The starting design was a 93-residue minibinder directed at 2-iminobutanoate/2-iminopropanoate deaminase. Its second and third helices, third strand and adjoining loops lay against a target helix and the strands and loops nearby. All structures and binding effects described here were computed, not measured.

Target sequence: MEITRLHVGKRLSEVAIHNNTIYLAGQIAEDTTQGIVGQTREVLGHVDRLLMEAGSDKTCILSCQIYIADMKDFDGMNEVWDDWVASGHTPPRATVEAKLANPACLVEIVIIAAER

Starting binder sequence: ESLLEEFKKELSKYFEVEEISADGIRALKIRGDGTVKDIEIIMKIFRKVYEKAKAEGKEDEMPFLAFYKKSGGEPTAEDIKAIAKIWKKRFAR

Folding the sequences together gives this model.
């Protein structure tokens, strides 16, 4: 089966689609002056946008990995997540603390979803 | 008149929208980083246009979008073609 890629850059592609499965690159905020709530809102907006472009949506998420820079931000991240997540279609999720590649990034979210 | 023009008209009430094309495929580009709220507005408008298309038997004419990241480049012709193929598959009968 052929791999479809969206937003192919020099170092990475934002989306790869293969075998009815959508893989998103790790999503981070571009405006890193925001606190955890603002950065999480932006990141989840990127997820929604890329899934929509790939013909899917957040009800089809198969796996969610969340990396946060500091576990003290866990509640702030979840405040945004709980408002955003699809009722009745909550995905499997793991959240761990990690040093992110850009130290101004507070959260990074990695999504795998099914095609619709 | 066309579904693309209607979609553009409705989106333009909230966003800066530009029509773009690649290899004869027409698409709409919306600037930016799309917040969750922005995506909700876009999807609400899209569903409204889709229901009209469905009622008129015009699902094959459904418009599609291309986005680009605030910090990234413009959507490429390859992105436009790939997204159009994906959306046509999703909304075809």
């Amino acid at each position: 089966m052929e791999i479809t890629r969206l937003h192919v850059g020099k170092r990475l592609s934002e989306v790869a689609i293969h075998n009815n499965t959508i893989y998103l690159a790790g999503q981070i905020a571009e405006d890193t002056t925001q606190g955890i709530v603002g950065q999480t809102r932006e990141v989840l907006g990127h997820v929604d946008r890329l899934l929509m472009e790939a013909g899917s949506d957040k009800t089809c998420i198969l796996s969610c990995q969340i990396y946060i820079a500091d576990m003290k931000d866990f509640d702030g991240m979840n405040e945004v997540w709980d408002d955003w997540v699809a009722s009745g279609h909550t995905p499997p999720r793991a959240t761990v603390e990690a040093k992110l590649a850009n130290p101004a990034c507070l959260v990074e979210i990695v999504i795998i979803a099914a095609e619709r | 008149e066309s579904l693309l023009e209607e979609f553009k008209k409705e989106l333009s009430k909230y966003f800066e929208v530009e029509e773009i094309s690649a290899d004869g495929i027409r698409a709409l580009k919306i600037r930016g980083d799309g917040t969750v709220k922005d995506i909700e507005i876009i999807m609400k408008i899209f569903r409204k246009v889709y229901e009209k298309a469905k009622a008129e038997g015009k699902e094959d004419e459904m418009p599609f979008l291309a986005f680009y990241k605030k910090s990234g480049g413009e959507p490429t012709a390859e992105d436009i073609k790939a997204i159009a193929k994906i959306w046509k598959k999703r909304f075809a009968r």

Binder Val36, Ile39, Met43 and Phe67 followed the target helix from Leu44 to Glu53, while binder Ile83, Ile86 and Trp87 gathered around its end. Each mutant was made from, and compared with, the best design so far. Changed residues always belong to the binder.

## Mutant 1

The changes were Val36→Phe, Lys69→Arg, Ser71→Thr and Ile83→Glu. Val36 had rested on target Leu44 and Trp84, and Ile83 on target Leu6 and Glu53. Lys69 had formed a salt bridge with target Glu14, and Ser71 had hydrogen-bonded to target Glu30.

The predicted outcome for engagement of the target was a large loss, and the mutant could not be placed reliably. Crowding by Phe36 or repulsion between Glu83 and target Glu53 may have contributed.

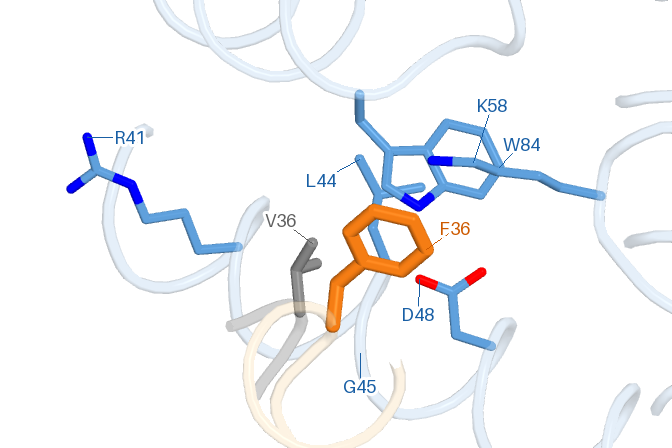
Val36→Phe laid onto the earlier pose near target Leu44 and Trp84, with the old side chain gray, the new one orange and target residues blue. In every panel, a dashed line is a polar contact in that particular model; some don't hold up in repeat predictions, and the text doesn't count them.

## Mutant 2

This mutant combined Thr35→Ser, Ile39→Val, Phe67→Tyr and Lys69→Ser. Thr35 had grazed target Gly45, Ile39 had lain on target Asp48 and Arg49, and Phe67 had covered target Arg49, Met52 and Glu53. Lys69 had paired with target Glu14.

Together, the changes were predicted to disfavor binding, and no dependable pose emerged. Shortening three side chains may have removed useful contact.

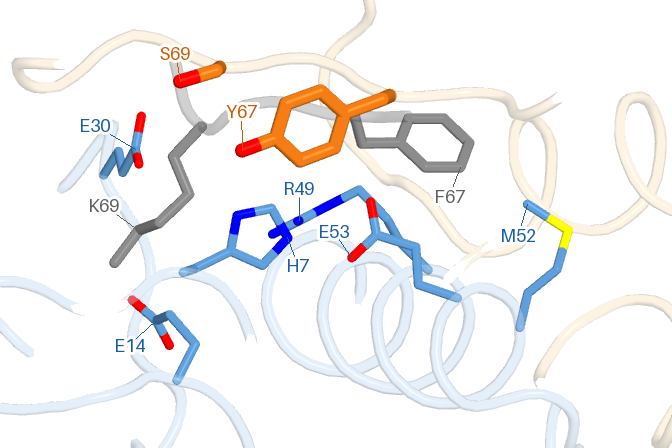
Phe67→Tyr and Lys69→Ser laid onto the earlier pose near target Glu14, Glu30, Arg49, Met52 and Glu53.

## Mutant 3

The changes were Asp33→Asn, Lys37→Glu, Ile39→Met and Ala66→Val. Asp33 had sat near the like charge of target Glu30, and Lys37 had lacked a steady partner. Ile39 had contacted target Asp48 and Arg49, and Ala66 had brushed target Glu53.

Given these changes, the model expected greatly improved binding, and all four were carried forward. Glu37 formed a salt bridge with target Arg41, Met39 additionally reached target Gly45, and Asn33 removed the like-charge pairing, although binder Lys69 lost its salt bridge. Better charge matching and packing probably helped, but no change was isolated.

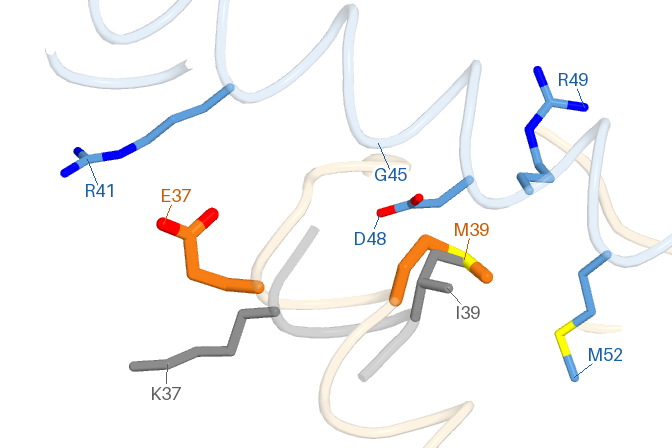
Ile39→Met and Lys37→Glu with target Arg41, Gly45, Asp48 and Arg49.

## Mutant 4

Val66→Thr, Phe67→Leu, Ala82→Glu and Ile86→Val were introduced together. Phe67 had covered target Arg49, Met52 and Glu53, and Ile86 target Leu6 and Ala54. Val66 had only skimmed target His7 and Glu53, and Ala82 target Thr4 and Leu6.

With these changes, the modelled association seemed to deteriorate sharply. Leu67 packed only on target Glu53, without the former backbone hydrogen bond, and Val86 only on target Ala54. The smaller side chains probably left the surface underfilled.

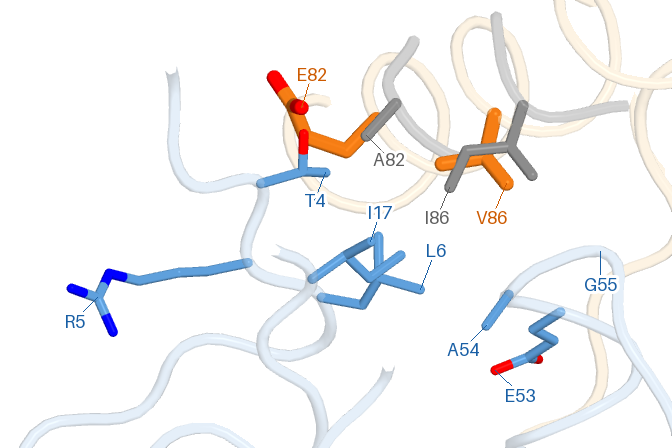
Ile86→Val and Ala82→Glu with target Thr4, Arg5, Leu6 and Ala54.

## Mutant 5

The sole change was Ile86→Phe, in the third helix, where isoleucine had contacted target Leu6 and Ala54.

The computed outcome for engagement was a large loss. The ring reached target Thr4, Ile17, Ala54 and Glu115, but binder Trp87 lost its hydrogen bond to the backbone of target Glu53. The added bulk may have disturbed the seating of the helix.

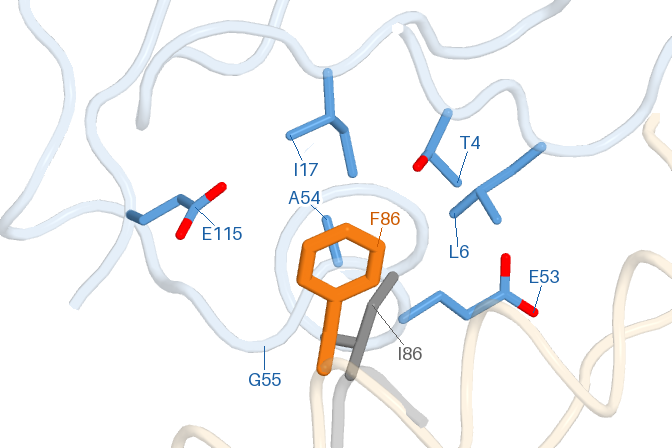
Ile86→Phe with target Thr4, Ile17, Ala54 and Glu115.

## Mutant 6

Ile83→Gly removed a side chain of the third helix that had rested on target Leu6 and Glu53.

This change was predicted to disfavor binding strongly. Gly83 scarcely reached target Leu6, and binder Phe67 stopped packing on target Met52 and Glu53, while gains elsewhere did not compensate. Glycine probably left a gap and may also have loosened the helix.

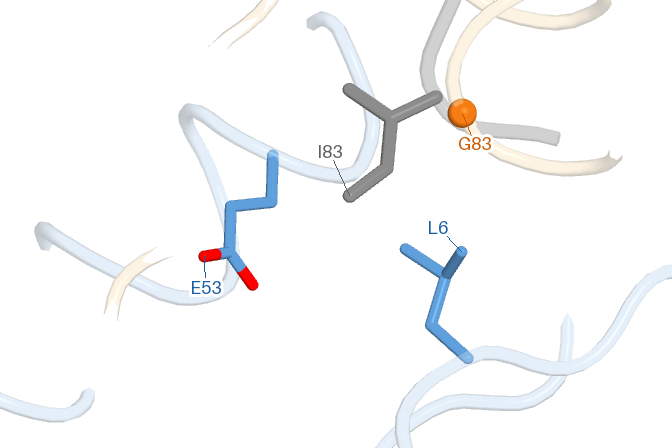
Ile83→Gly with target Leu6 and Glu53.

## Mutant 7

The changes were Asn33→Asp, Glu37→Lys, Lys69→Met and Asp79→Asn. Asn33 had grazed target Glu42 and His46, and Glu37 had paired with target Arg41. Lys69 had lain against target Glu30 and His46, and Asp79 had hydrogen-bonded to the backbone of target His7.

The model expected much diminished binding. Asn79 preserved its contacts, but Met69 left target Glu30 and Lys37 found no steady partner. Restoring the two original charges, and so losing the salt bridge, was a plausible cause.

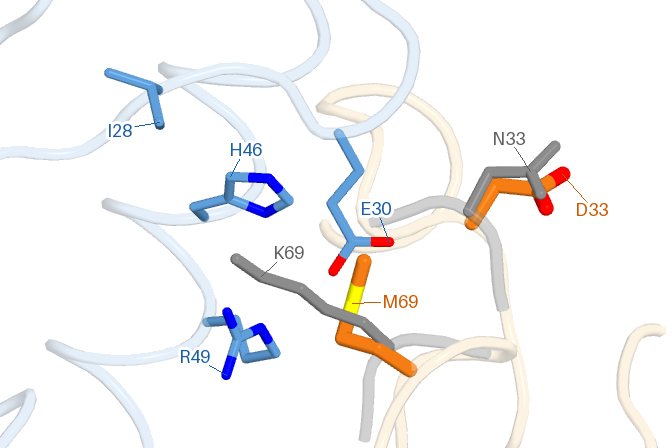
Lys69→Met and Asn33→Asp with target Glu30, His46 and Arg49.

## Mutant 8

This mutant carried Phe46→Arg, Lys69→Leu, Lys70→Ala and Ala82→Glu. Phe46 had rested on target Met52, and Lys69 on target Glu30 and His46, near the like charge of target Arg49. Lys70 had brushed target Glu30, and Ala82 target Thr4 and Leu6.

The predicted association seemed to deteriorate. Arg46 still met target Met52, Leu69 added packing on target Arg49, and Glu82 drew closer to its neighbors. Binder Ile42 left target Met52, but other residues took up contact there, so the contacts offered no clear explanation.

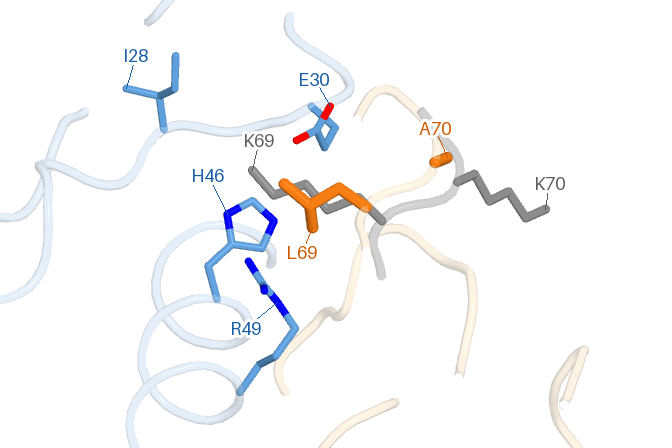
Lys69→Leu and Lys70→Ala with target Glu30, His46 and Arg49.

## Mutant 9

The changes were Val36→Leu, Met39→Asp, Ile83→Arg and Trp87→Phe. Val36 had contacted target Arg41, Leu44 and Trp84; Met39, target Gly45, Asp48 and Arg49; and Ile83, target Leu6 and Glu53. Trp87 had hydrogen-bonded to the backbone of target Met52 and Glu53.

The predicted outcome for engagement was a large loss, with no trustworthy pose. Charges had replaced two hydrophobic side chains, and phenylalanine lacks tryptophan's hydrogen-bond donor; either could have mattered.

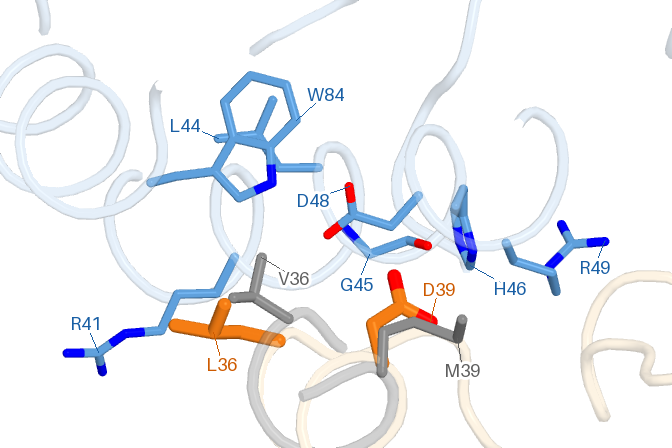
Met39→Asp and Val36→Leu laid onto the earlier pose near target Leu44, Asp48, Arg49 and Trp84.

## Mutant 10

Gly34→Leu altered the loop before the second helix, where glycine had lightly touched target Glu42, Gly45 and His46.

This change was predicted to favor binding strongly and was carried forward. Leu34 itself made only faint contact, but binder Asn33 gained a hydrogen bond to target Glu30, and binder Thr35 settled on target Arg41. Some packing on target Leu6 and His7 was lost. Replacing a flexible glycine may have held the loop in a shape that suited its neighbors.

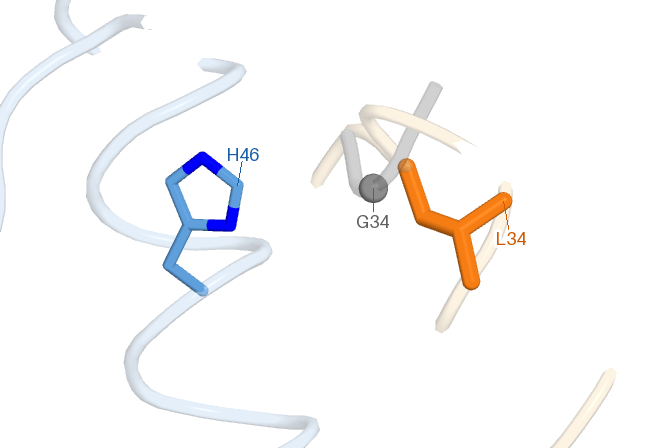
Gly34→Leu with target His46.

## Mutant 11

Ile86→Pro was made alone, at a helical position that had rested on target Ala54.

Given this change, the model expected much diminished binding. Pro86 still met target Ala54, but the distant binder residues Asn33, Thr35 and Lys69 lost interactions. Proline interrupts helical hydrogen bonding and may have shifted the whole binder.

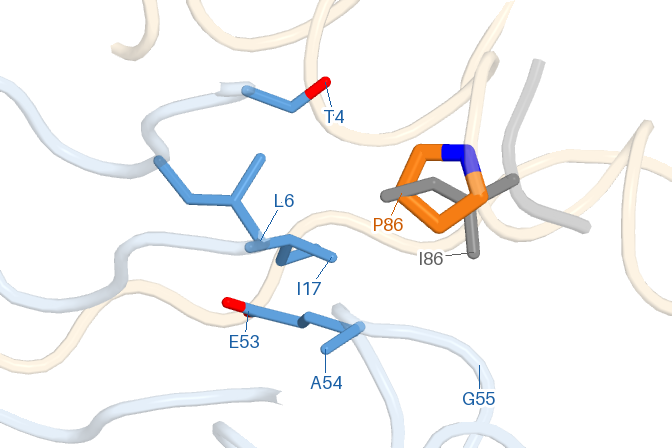
Ile86→Pro with target Leu6, Ile17 and Ala54.

## Mutant 12

The changes were Leu65→Gln, Lys69→Arg, Lys70→Met and Lys89→His. Leu65 had packed against target Met52, and Lys69 had paired with target Glu14 while lying on target Glu30 and His46. Lys70 had grazed target Glu30, and Lys89 target Glu115.

The modelled association seemed to deteriorate markedly. Gln65 and His89 had no steady partners, Arg69 moved to target His7, and binder Asn33 and Ser71 each lost hydrogen bonding to target Glu30. Keeping a positive charge at position 69 was apparently not enough to hold this loop in place.

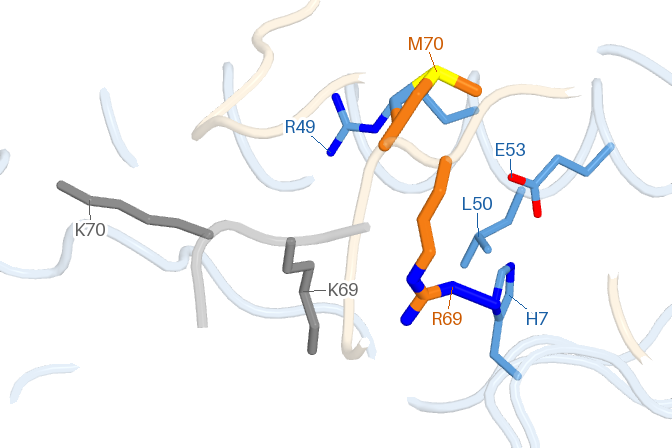
Lys69→Arg and Lys70→Met with target His7, Arg49 and Glu53, the old binder laid onto the new pose.

## Mutant 13

Phe67→Lys replaced the ring in the third strand that had covered target Arg49, Met52 and Glu53.

The computed outcome for engagement was a large loss. Lys67 retained only target Arg49, a like charge, and the backbone hydrogen bond to target Glu53 disappeared. Together with the earlier leucine and tyrosine mutants, which carried other changes, this suggested a preference for a broad, nonpolar ring.

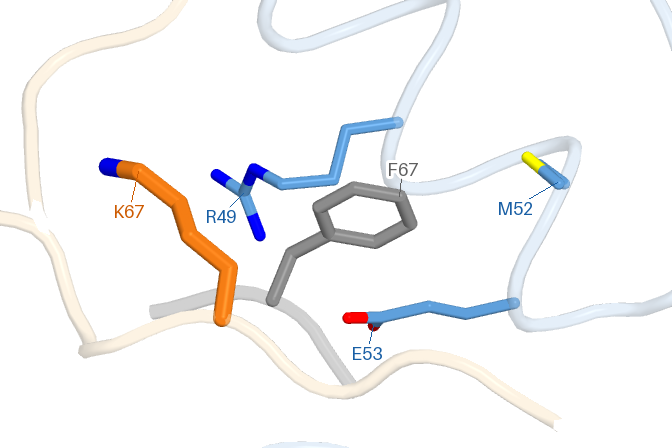
Phe67→Lys with target Arg49, Met52 and Glu53.

## Mutant 14

The single change was Phe46→Ile, in the second helix, where the ring had rested on target Met52.

It was predicted to disfavor binding strongly. Ile46 kept that contact, but binder Leu65 left target Met52 and binder Trp87 lost its bond to target Glu53. The shorter, branched side chain may have rearranged the surrounding cluster.

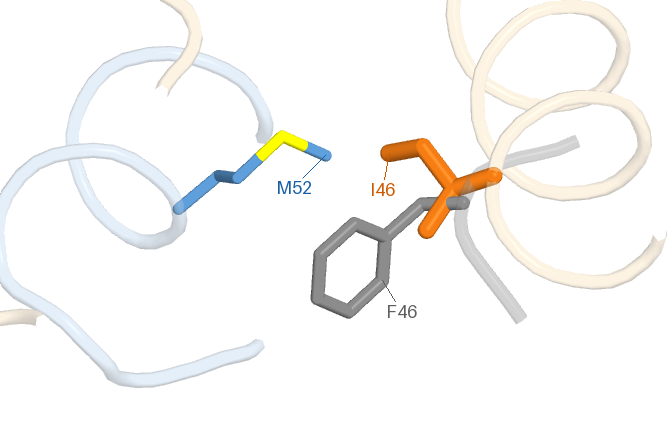
Phe46→Ile with target Met52.

## Mutant 15

This mutant combined Leu34→Ile, Glu37→Trp, Ile83→Met and Ile86→Leu. Leu34 had skimmed the target helix, and Glu37 had paired with target Arg41. Ile83 had contacted target Leu6 and Glu53, and Ile86 target Ala54.

The model expected much diminished binding. Met83 and Leu86 reached more of the target, but Trp37 exchanged the salt bridge for packing, and binder Asn33 and Trp87 lost hydrogen bonds. Extra hydrophobic contact apparently did not replace those polar interactions.

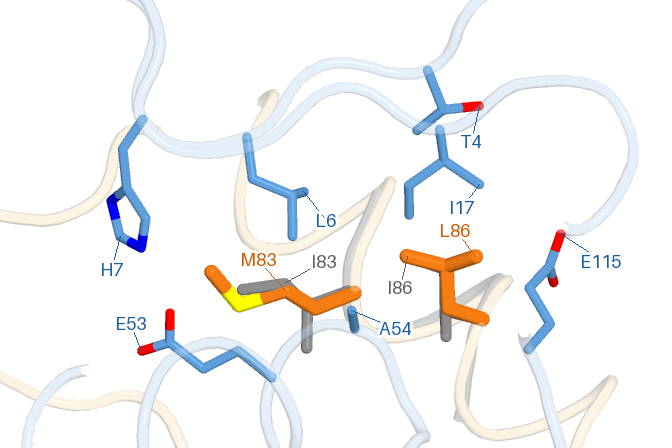
Ile86→Leu and Ile83→Met with target Leu6, His7, Ile17, Glu53 and Ala54.

## Mutant 16

Val49→Ile enlarged a residue of the second helix that had made no steady contact with the target.

With this change, the predicted association seemed to hold, and it was not carried forward. Ile49 also stayed clear of the target, which probably explained the tolerance.

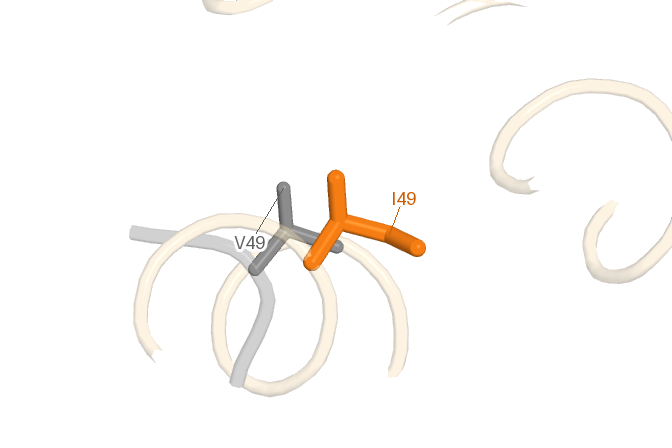
Val49→Ile, with no target residue near enough to be drawn.

## Mutant 17

The changes were Asn33→Asp, Thr35→Ser, Val36→Leu and Lys69→Met. Asn33 had hydrogen-bonded to target Glu30, and Lys69 had paired with target Glu14. Thr35 and Val36 had lain on target Arg41, with Val36 also bonding to its backbone.

The predicted outcome for engagement was a large loss. Asp33 and Ser35 made no steady contact, Leu36 kept its packing but not the backbone bond, and Met69 could form no salt bridge. The acidic target surface may have repelled Asp33.

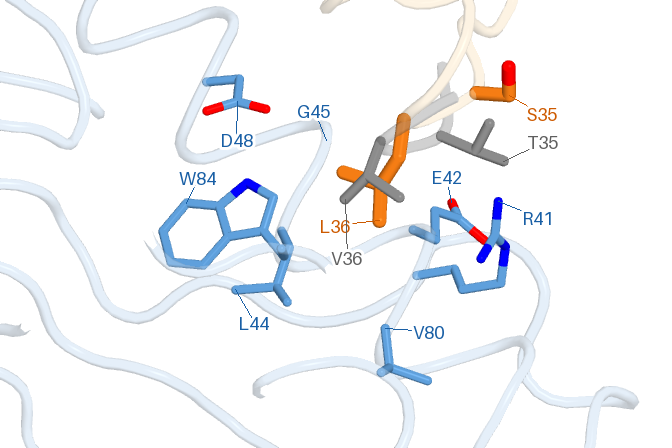
Val36→Leu and Thr35→Ser with target Arg41, Leu44 and Trp84.

## The final design

The best design overall was mutant 10, carrying Asp33→Asn, Gly34→Leu, Lys37→Glu, Ile39→Met and Ala66→Val. It had a confidently modelled interface and was predicted to bind far better than the starting design.

Final binder sequence: ESLLEEFKKELSKYFEVEEISADGIRALKIRGNLTVEDMEIIMKIFRKVYEKAKAEGKEDEMPFLVFYKKSGGEPTAEDIKAIAKIWKKRFAR

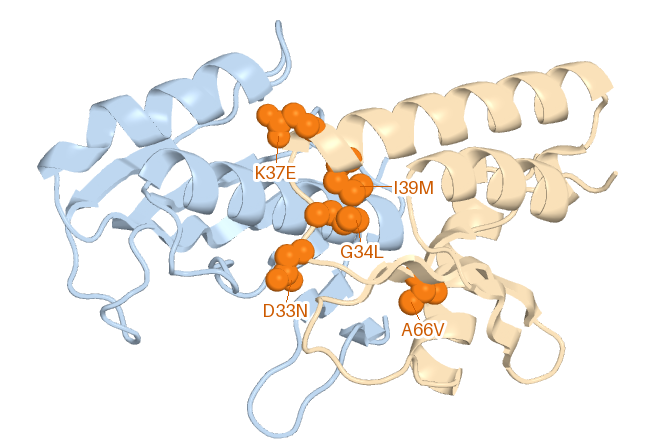
The whole final complex, with the target pale blue, the binder pale orange and side chains that differ from the start as orange spheres.

The predictions favored a closely fitted hydrophobic center, with binder Ile42, Phe46, Leu65, Phe67 and Trp87 around target Met52, binder Ile83 on target Leu6 and Glu53, and binder Ile86 on target Ala54. Single changes supported phenylalanine at 46 and 67, isoleucine at 83 and 86, and leucine over glycine at loop position 34.

Less directly, they favored a compact Val36 and a flexible Met39 along the target helix, an acidic residue at 37 facing target Arg41, and neutral hydrogen-bonding residues at 33 and 71 beside target Glu30. They also favored keeping Lys69 near target Glu14 and the bonds from Trp87 to the target backbone. They argued against new charges in the hydrophobic center, glycine or proline in the third helix, and added bulk that gained contact at the expense of existing hydrogen bonds.